Engineer: The site on this target is a chemical mixture: greasy side chains lie beside acids, bases and polar groups. A binder has to cover the grease without stranding the charges. The target is an FBP domain-containing protein from Aestuariimicrobium, possibly one domain of it, and the binder is a 63-residue minibinder.

Target sequence: MKKLTADEIRASFVNCSKGVAQRLSLPDLDAQPWDDLDLLGWVDPSGSGTSYLVTEHPVHGSEDDSEPIGFVLRASKGSGVKRQSMCSLCLTVHSSSDVALMTAARPGAAGRAGNSRGNYLCADLGCSLYVRGLRQPARVQPHETITREVKVMRLRSNLTEFVERLAQE
Starting binder, the first reference: DNEEIIERIETARIKLAKKISKGDNDIQEDYIELAKNYKKFIKTGDAKKVLKYLKYVEKILLN

Predicted structure:
């Protein structure tokens, strides 16, 4: 994805107040491997269980335009009834500690009423790096005959669908 | 033949992956087990185990 500025990232958030977007901690933007990212994800350093996801999303009704869209996520390990080991976006298999249930409050009135949507994701939001072999998961991965390029396209497709679900009011 | 079996496996994996991405997380182990049996099939050339498991997965996907 293209390198985003701090201002672009803060303006992109759709499920939090403008004040929250202005105060949230950013990662070191100059240290990010932007050419290898499909999403920018980071964990809030406070340890509150808050994470952030920013990606470029197609503009509806436009042929080639995209704009950044950002979500505040709550990370949990799940209830403990059933442990999940697989990221829903990149399909990387992890130990259960490296997968988190990531939920986002819905934008607008539904989010103010406590409605949220989510799925199980890589706890570090490192999906782009795992599919490219730039970060190694702790577990042996399932055998797949598809190329690295196809894995990246699958991640992008799943990410677009996920973002569409989260952005619905 | 082996190419037909591979095509069925890939179709099943694509469908399982889509269900997982949409929040059907109860089938994660079915995805992992299909991939394990597929790897064994490629290494040994013996399709018996993968076909048995593939039929099970194909039944799940009909719902």
């Amino acid at each position: 994805m293209k390198k985003l500025t701090a201002d672009e990232i803060r303006a992109s958030f759709v499920n939090c107040s403008k004040g929250v977007a202005q105060r949230l901690s950013l990662p070191d933007l100059d240290a990010q491997p932007w050419d290898d990212l499909d999403l920018l994800g980071w964990v809030d350093p406070s340890g509150s269980g808050t994470s952030y996801l920013v990606t470029e999303h197609p503009v509806h009704g436009s042929e080639d335009d995209s704009e950044p869209i950002g979500f505040v996520l709550r990370a949990s390990k799940g209830s403990g009834v059933k442990r999940q080991s697989m990221c829903s976006l990149c399909l990387t298999v992890h130990s259960s500690s490296d997968v988190a249930l990531m939920t986002a409050a819905r934008p607008g009135a539904a989010g103010r009423a406590g409605n949220s949507r989510g799925n199980y994701l890589c706890a570090d939001l490192g999906c782009s790096l795992y599919v490219r072999g730039l970060r190694q998961p702790a577990r042996v991965q399932p055998h797949e005959t598809i190329t690295r390029e196809v894995k990246v396209m699958r991640l992008r497709s799943n990410l677009t669908e996920f973002v569409e679900r989260l952005a619905q009011e | 033949d082996n190419e037909e079996i591979i095509e069925r496996i890939e179709t099943a994996r694509i469908k399982l992956a889509k269900k997982i991405s949409k929040g059907d997380n109860d089938i994660q182990e079915d995805y992992i087990e299909l991939a394990k049996n597929y790897k064994k099939f490629i290494k040994t050339g013996d399709a018996k185990k993968v076909l048995k498991y593939l039929k099970y997965v194909e039944k799940i996907l009909l719902n």

How does the reference meet that problem?

Analyst: First, a caution: every structure and every binding effect discussed here is a computer prediction, not a measurement. In the model, two binder helices joined by a loop lie on the target. Binder I20, Y31 and I32 cover the target's M86, L91, V93 and P142. Around them, binder R13 forms a salt bridge with target E144, and binder N25 and Q28 make hydrogen bonds to target N119 and Q84.

Engineer: Start in helix 2 with the double mutant E29S, Y31Q. Y31 sits over the greasy patch, and E29 is near the target's S85.

Analyst: It is predicted to be strongly deleterious, so the reference stands. Y31 packs on target M86, L91 and P142 and hydrogen-bonds to E144 and R154. With both mutations, the model no longer settles on a way to dock. Glutamine has no aromatic ring to cover grease, which may be the reason, but the two mutations aren't separated.

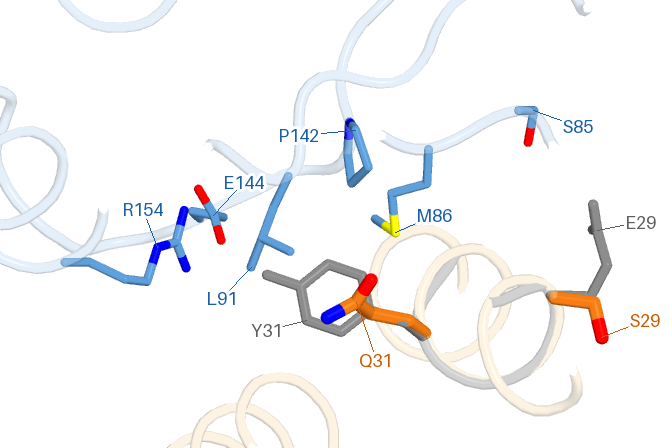
Close-up of Y31Q and E29S laid onto the earlier design's pose, old side chains gray, new ones orange, and target residues S85, M86, L91, P142, E144 and R154 blue. Dashes in these pictures mark polar contacts in a single prediction; the description keeps to bonds found in a majority of the models.

Engineer: Next, Q28E, also in helix 2, facing the target's 84–86 stretch.

Analyst: This one is predicted to be neutral, and the reference is unchanged. Q28 hydrogen-bonds to target Q84 and to the backbone of S85 and M86. E28 keeps the backbone bonds and swaps Q84 for the side chain of S85. Nearby, binder I20 and N25 lose their hydrogen bonds to target N119. Gains and losses plausibly cancel.

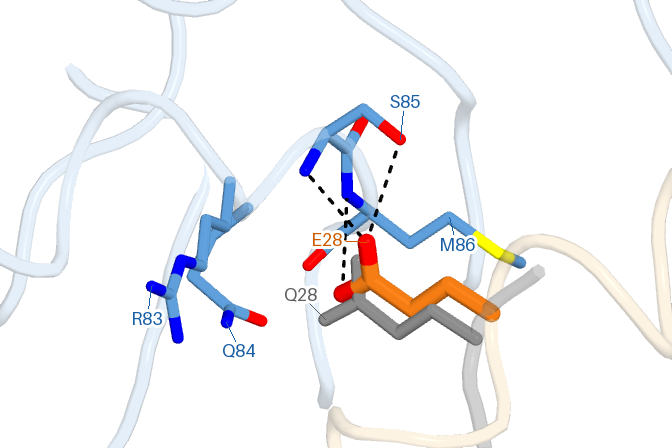
Close-up of Q28E with target residues R83, Q84, S85 and M86.

Engineer: Back to position 31, this time with Y31F alone.

Analyst: Y31F is predicted to be beneficial and becomes the reference. F31 keeps the packing on target M86, L91 and P142 but gives up the hydrogen bonds to E144 and R154. The inference is that the ring matters more here than the hydroxyl, whose burial may cost more than its bonds return.

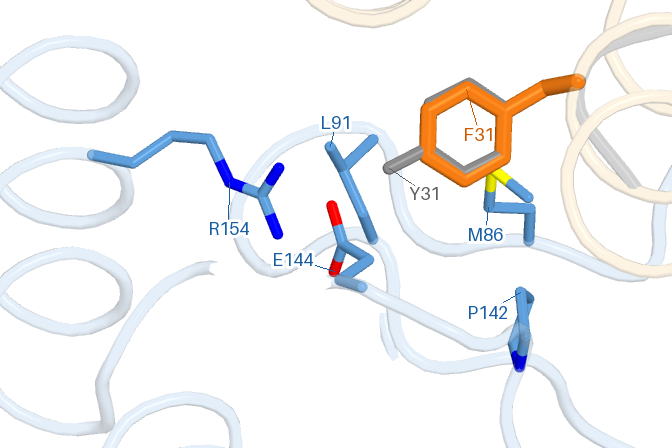
Close-up of Y31F with target residues M86, L91, P142, E144 and R154.

Engineer: Now a pair: N25H in the loop, together with Q28E.

Analyst: The pair is predicted to stabilize the complex, and both mutations are carried forward. N25 had one hydrogen bond to target N119 and packed on Y120. H25 keeps both contacts, also packs on Q84 and S88, and adds hydrogen bonds to S88 and the backbone of M86. E28 again bonds to S85. Since Q28E alone was neutral in an earlier reference, N25H probably matters, perhaps because histidine is both flat and polar, but it was not tested alone.

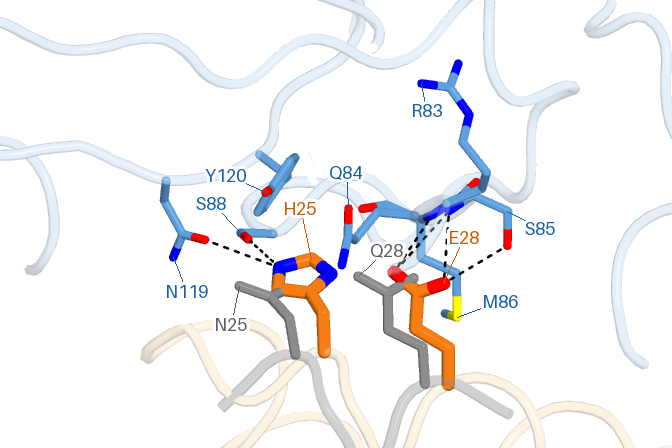
Close-up of N25H and Q28E with target residues R83, Q84, S85, M86, S88, N119 and Y120.

Engineer: Y38Q, further along helix 2?

Analyst: No real change is predicted, so the reference keeps Y38. The tyrosine packs on target H143 and T145, while Q38 hardly meets either, and binder R13 loses a hydrogen bond to T145. The model seems to put little value on the tyrosine's ring here.

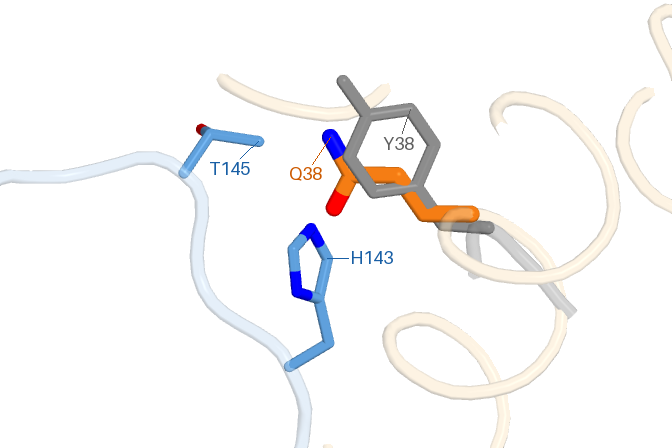
Close-up of Y38Q with target residues H143 and T145.

Engineer: A35V, one turn before that position?

Analyst: That is predicted to destabilize the complex severely, and A35 stays. The small alanine packs on target P142 and H143. With valine, no dependable docked arrangement emerges. The extra bulk may not fit in this reference.

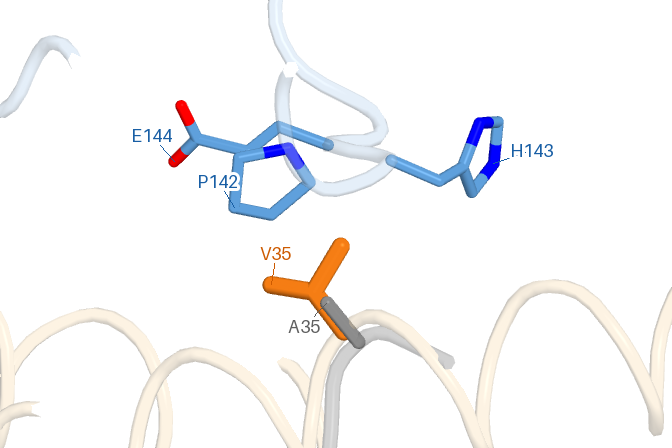
Close-up of A35V laid onto the earlier design's pose, with target residues P142, H143 and E144.

Engineer: On helix 1, K18T replaces a charged residue with a small polar one.

Analyst: The mutant is predicted to be neutral and is not adopted. K18 forms a salt bridge with target E161; T18 has no lasting contact with the target. That salt bridge seems to add little by itself, perhaps because freeing charges from water offsets much of the gain.

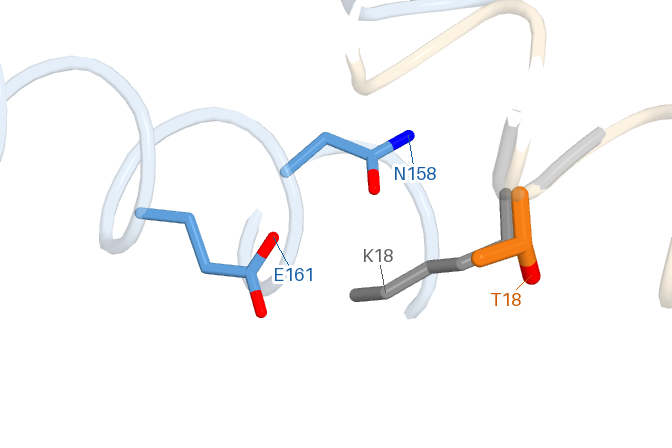
Close-up of K18T with target residues N158 and E161.

Engineer: Y38Q again, now with D26E in the loop?

Analyst: Together they are predicted to make little difference, and the reference holds. D26 and E26 both sit near target K82 without engaging it firmly, and both are acidic. Q38 again leaves most of the tyrosine's packing behind, while binder R13 trades its hydrogen bond to target T145 for one to the backbone of H143.

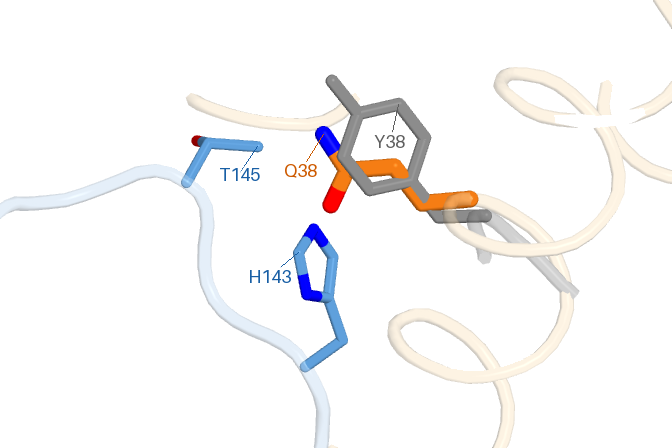
Close-up of Y38Q from the D26E, Y38Q mutant, with target residues H143 and T145.

Engineer: Then K22R on helix 1 with A35M on helix 2.

Analyst: This double mutant is predicted to be highly deleterious, so neither mutation is kept. K22 only grazes target N119 and E161, and A35 packs on P142 and H143. The mutant gives no reliable pose, so its contacts can't be read. Methionine's size is a suspect, but the pair alone can't settle it.

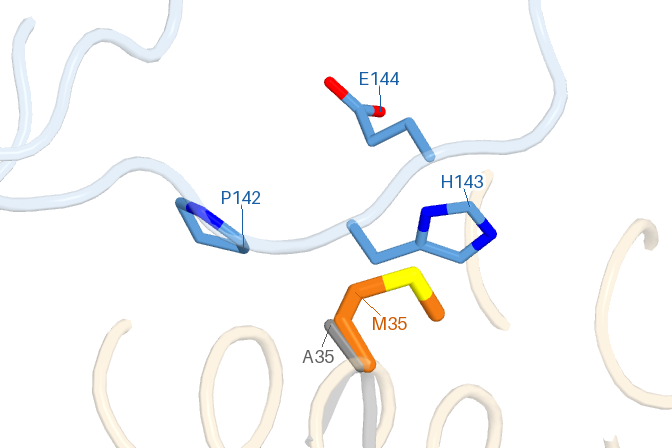
Close-up of A35M from the K22R, A35M mutant, laid onto the earlier design's pose, with target residues P142, H143 and E144.

Engineer: And A35M by itself?

Analyst: Alone, it is also predicted to be strongly destabilizing, and the reference remains. So A35M is enough to cause a large loss in this background. As with valine, a side chain larger than alanine appears not to be accommodated here.

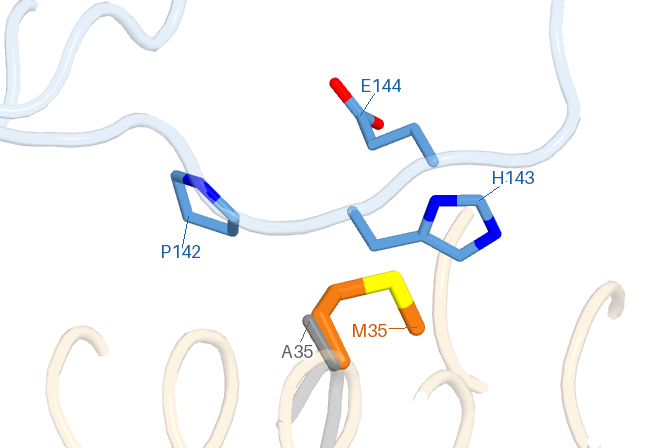
Close-up of A35M alone, laid onto the earlier design's pose, with target residues P142, H143 and E144.

Engineer: K22R next, paired with Y38Q.

Analyst: The combination is predicted to be beneficial, and both mutations enter the reference. R22 forms a salt bridge with target E161, which K22 only approached. Binder K18 and S21 gain hydrogen bonds to target N158, while Q38 keeps only light contact with T145. Because Y38Q alone was neutral, the gain leans toward K22R, though that mutation was never tested alone.

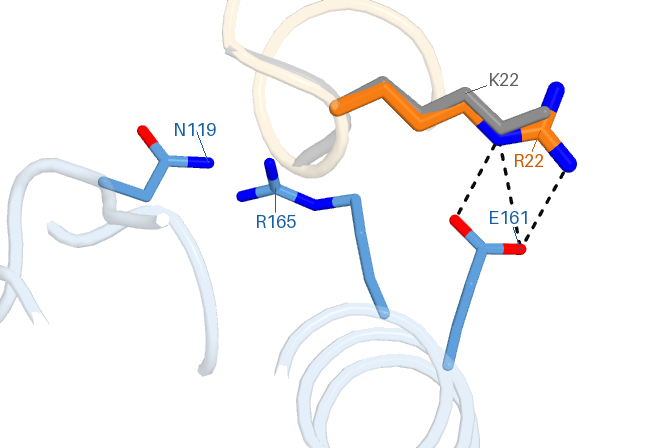
Close-up of K22R from the K22R, Y38Q mutant, with target residues N119, E161 and R165.

Engineer: In that new reference, A17T on helix 1 and A35M on helix 2?

Analyst: They are predicted to stabilize the complex, and both are carried forward. M35 now packs on target P142, H143 and E144, and T17 packs on L91, which A17 barely reached. There are costs: binder E10 and R13 lose hydrogen bonds, and R13 sits near the like-charged target R154. A35M failed in the earlier reference, so its effect depends on context. Whether A17T or the changes at 22 and 38 make room for it is unresolved.

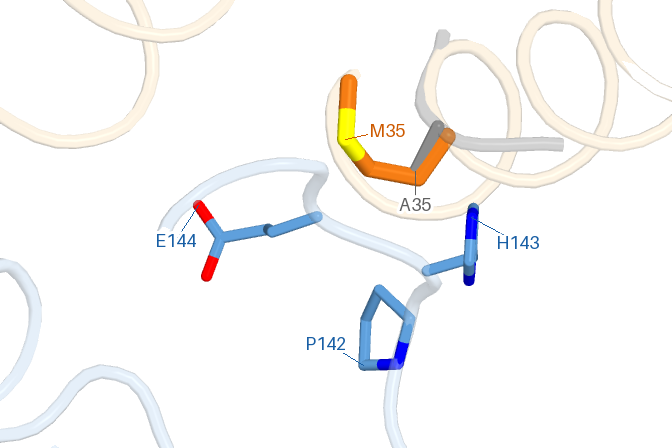
Close-up of A35M from the A17T, A35M mutant, with target residues P142, H143 and E144.

Engineer: Q38I puts a greasy side chain at position 38.

Analyst: It is predicted to be severely deleterious, and Q38 remains. In this reference, Q38 hydrogen-bonds to the backbone of target H143. Isoleucine's side chain can't form that bond, which may contribute, but one lost bond hardly explains so large a drop.

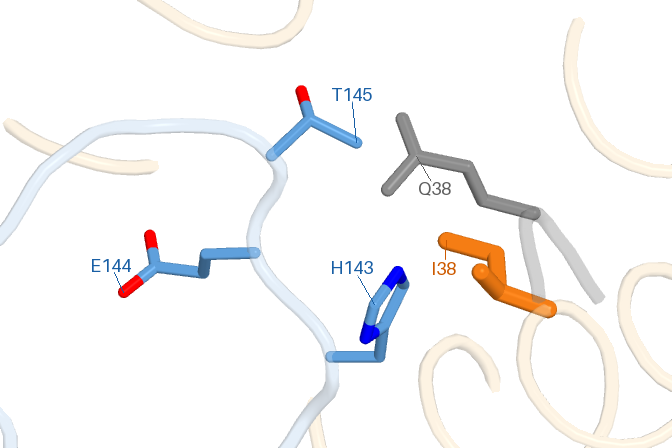
Close-up of Q38I laid onto the earlier design's pose, with target residues H143, E144 and T145.

Engineer: G23A, where helix 1 gives way to the loop?

Analyst: A large loss is predicted, so the glycine is kept. G23 has only slight contact with target N119, so contacts don't explain the result. Glycine allows backbone shapes that alanine resists, and the turn may need one.

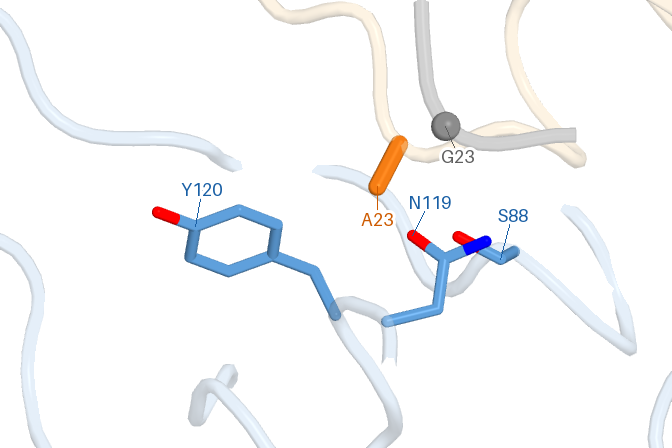
Close-up of G23A laid onto the earlier design's pose, with target residues S88, N119 and Y120.

Engineer: D26E with N37L?

Analyst: The mutant is predicted to be neutral, leaving the reference as it was. E26 loses the faint contact that D26 had with target K82, and neither N37 nor L37 makes a steady contact. Little at the interface changes.

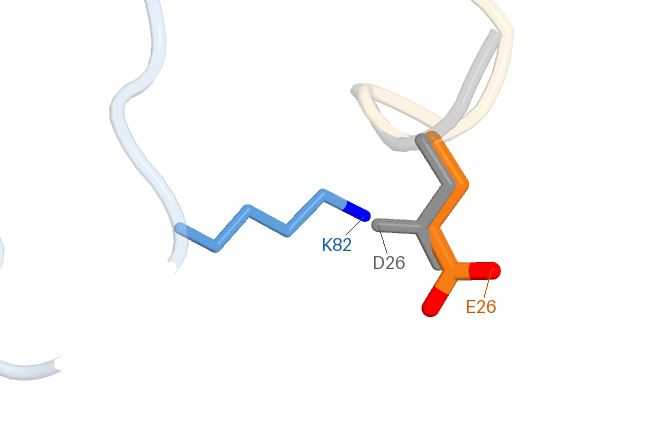
Close-up of D26E from the D26E, N37L mutant, with target residue K82.

Engineer: D26E again, now with I42R near the end of helix 2?

Analyst: Again, essentially no effect is predicted, and the reference is retained. I42 lies at the edge of target H143 and T145; R42 packs on T145. This rim position seems to accept either a greasy or a charged side chain.

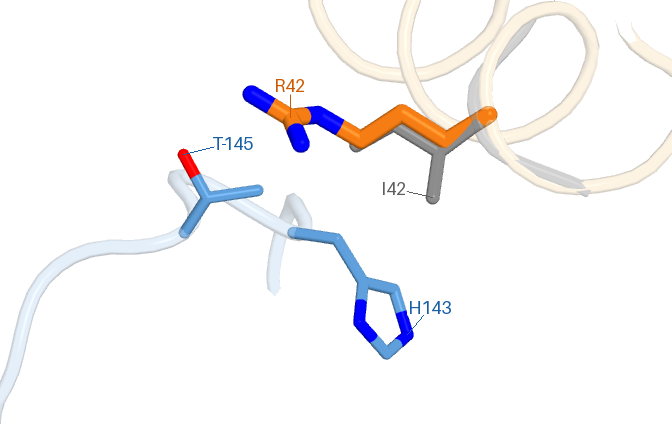
Close-up of I42R from the D26E, I42R mutant, with target residues H143 and T145.

Engineer: Now the greasy center: I20W on helix 1 and I32V on helix 2.

Analyst: Together they are predicted to be strongly deleterious, and both isoleucines stay. I20 packs on target M86 and L91, and its backbone hydrogen-bonds to S88; I32 packs on M86 and V93. The mutant's docking is too uncertain to interpret. Tryptophan may be too large for its spot, but the pair leaves the cause open.

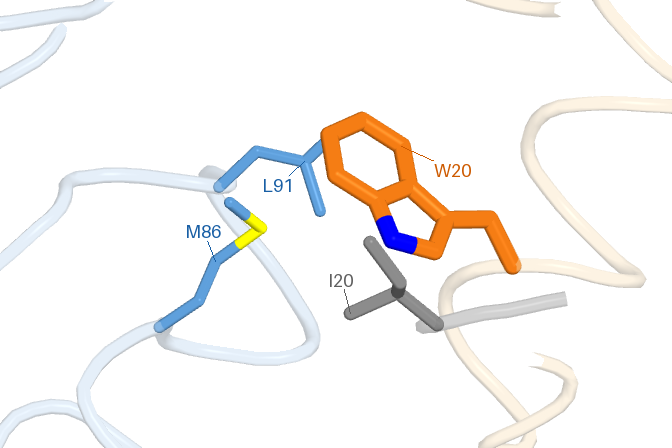
Close-up of I20W from the I20W, I32V mutant, with target residues M86 and L91.

Engineer: And S21N with R22K, neighbors on helix 1?

Analyst: This mutant is predicted to destabilize the complex strongly, so S21 and R22 remain. S21 packs on target N158 and its backbone hydrogen-bonds to N119; R22 holds a salt bridge with E161. The model finds no trustworthy pose for the pair. Lysine keeps the positive charge, so charge alone doesn't explain the loss, and S21N may be responsible.

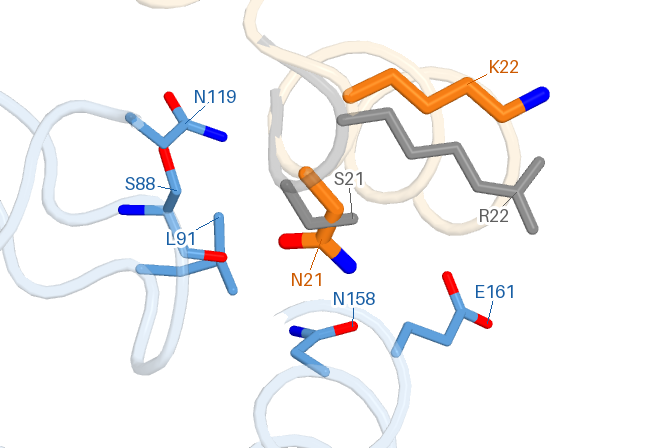
Close-up of S21N and R22K laid onto the earlier design's pose, with target residues S88, L91, N119, N158 and E161.

Engineer: Which design does that leave as the overall best?

Analyst: The reference carrying A17T, K22R, N25H, Q28E, Y31F, A35M and Y38Q. It is predicted to bind far better than the starting design, though whether it binds in reality is unknown.

Final binder: DNEEIIERIETARIKLTKKISRGDHDIEEDFIELMKNQKKFIKTGDAKKVLKYLKYVEKILLN

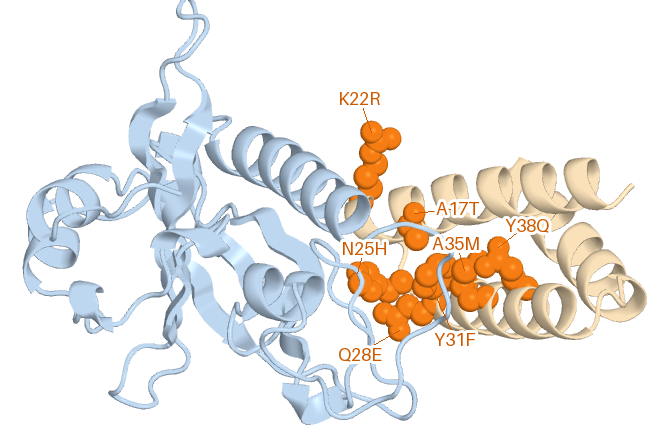
The whole final complex, target pale blue and binder pale orange, with the side chains that differ from the start as orange spheres.

Engineer: So what does this target want from a binder?

Analyst: The predictions favor a greasy center with a polar border. At 31, an aromatic ring without a hydroxyl suits target M86 and P142. Isoleucines at 20 and 32 are the safe choice, since changing both at once fails. Methionine at 35 can cover P142 and H143, but only in the right background; valine and methionine both failed in earlier ones.

Around that center, arginine at 22 is a good partner for target E161, though its separate effect is unproven. Histidine at 25 with glutamate at 28 suits the polar stretch from Q84 to S88 and N119. Position 38 accepts tyrosine or glutamine, but not isoleucine.

Keep the glycine at 23. Positions 26, 37 and 42 look tolerant, and K18 looked dispensable in the one reference where it was replaced. The main things to avoid are grease at 38, untested bulk at 35, and paired changes to residues that already pack well.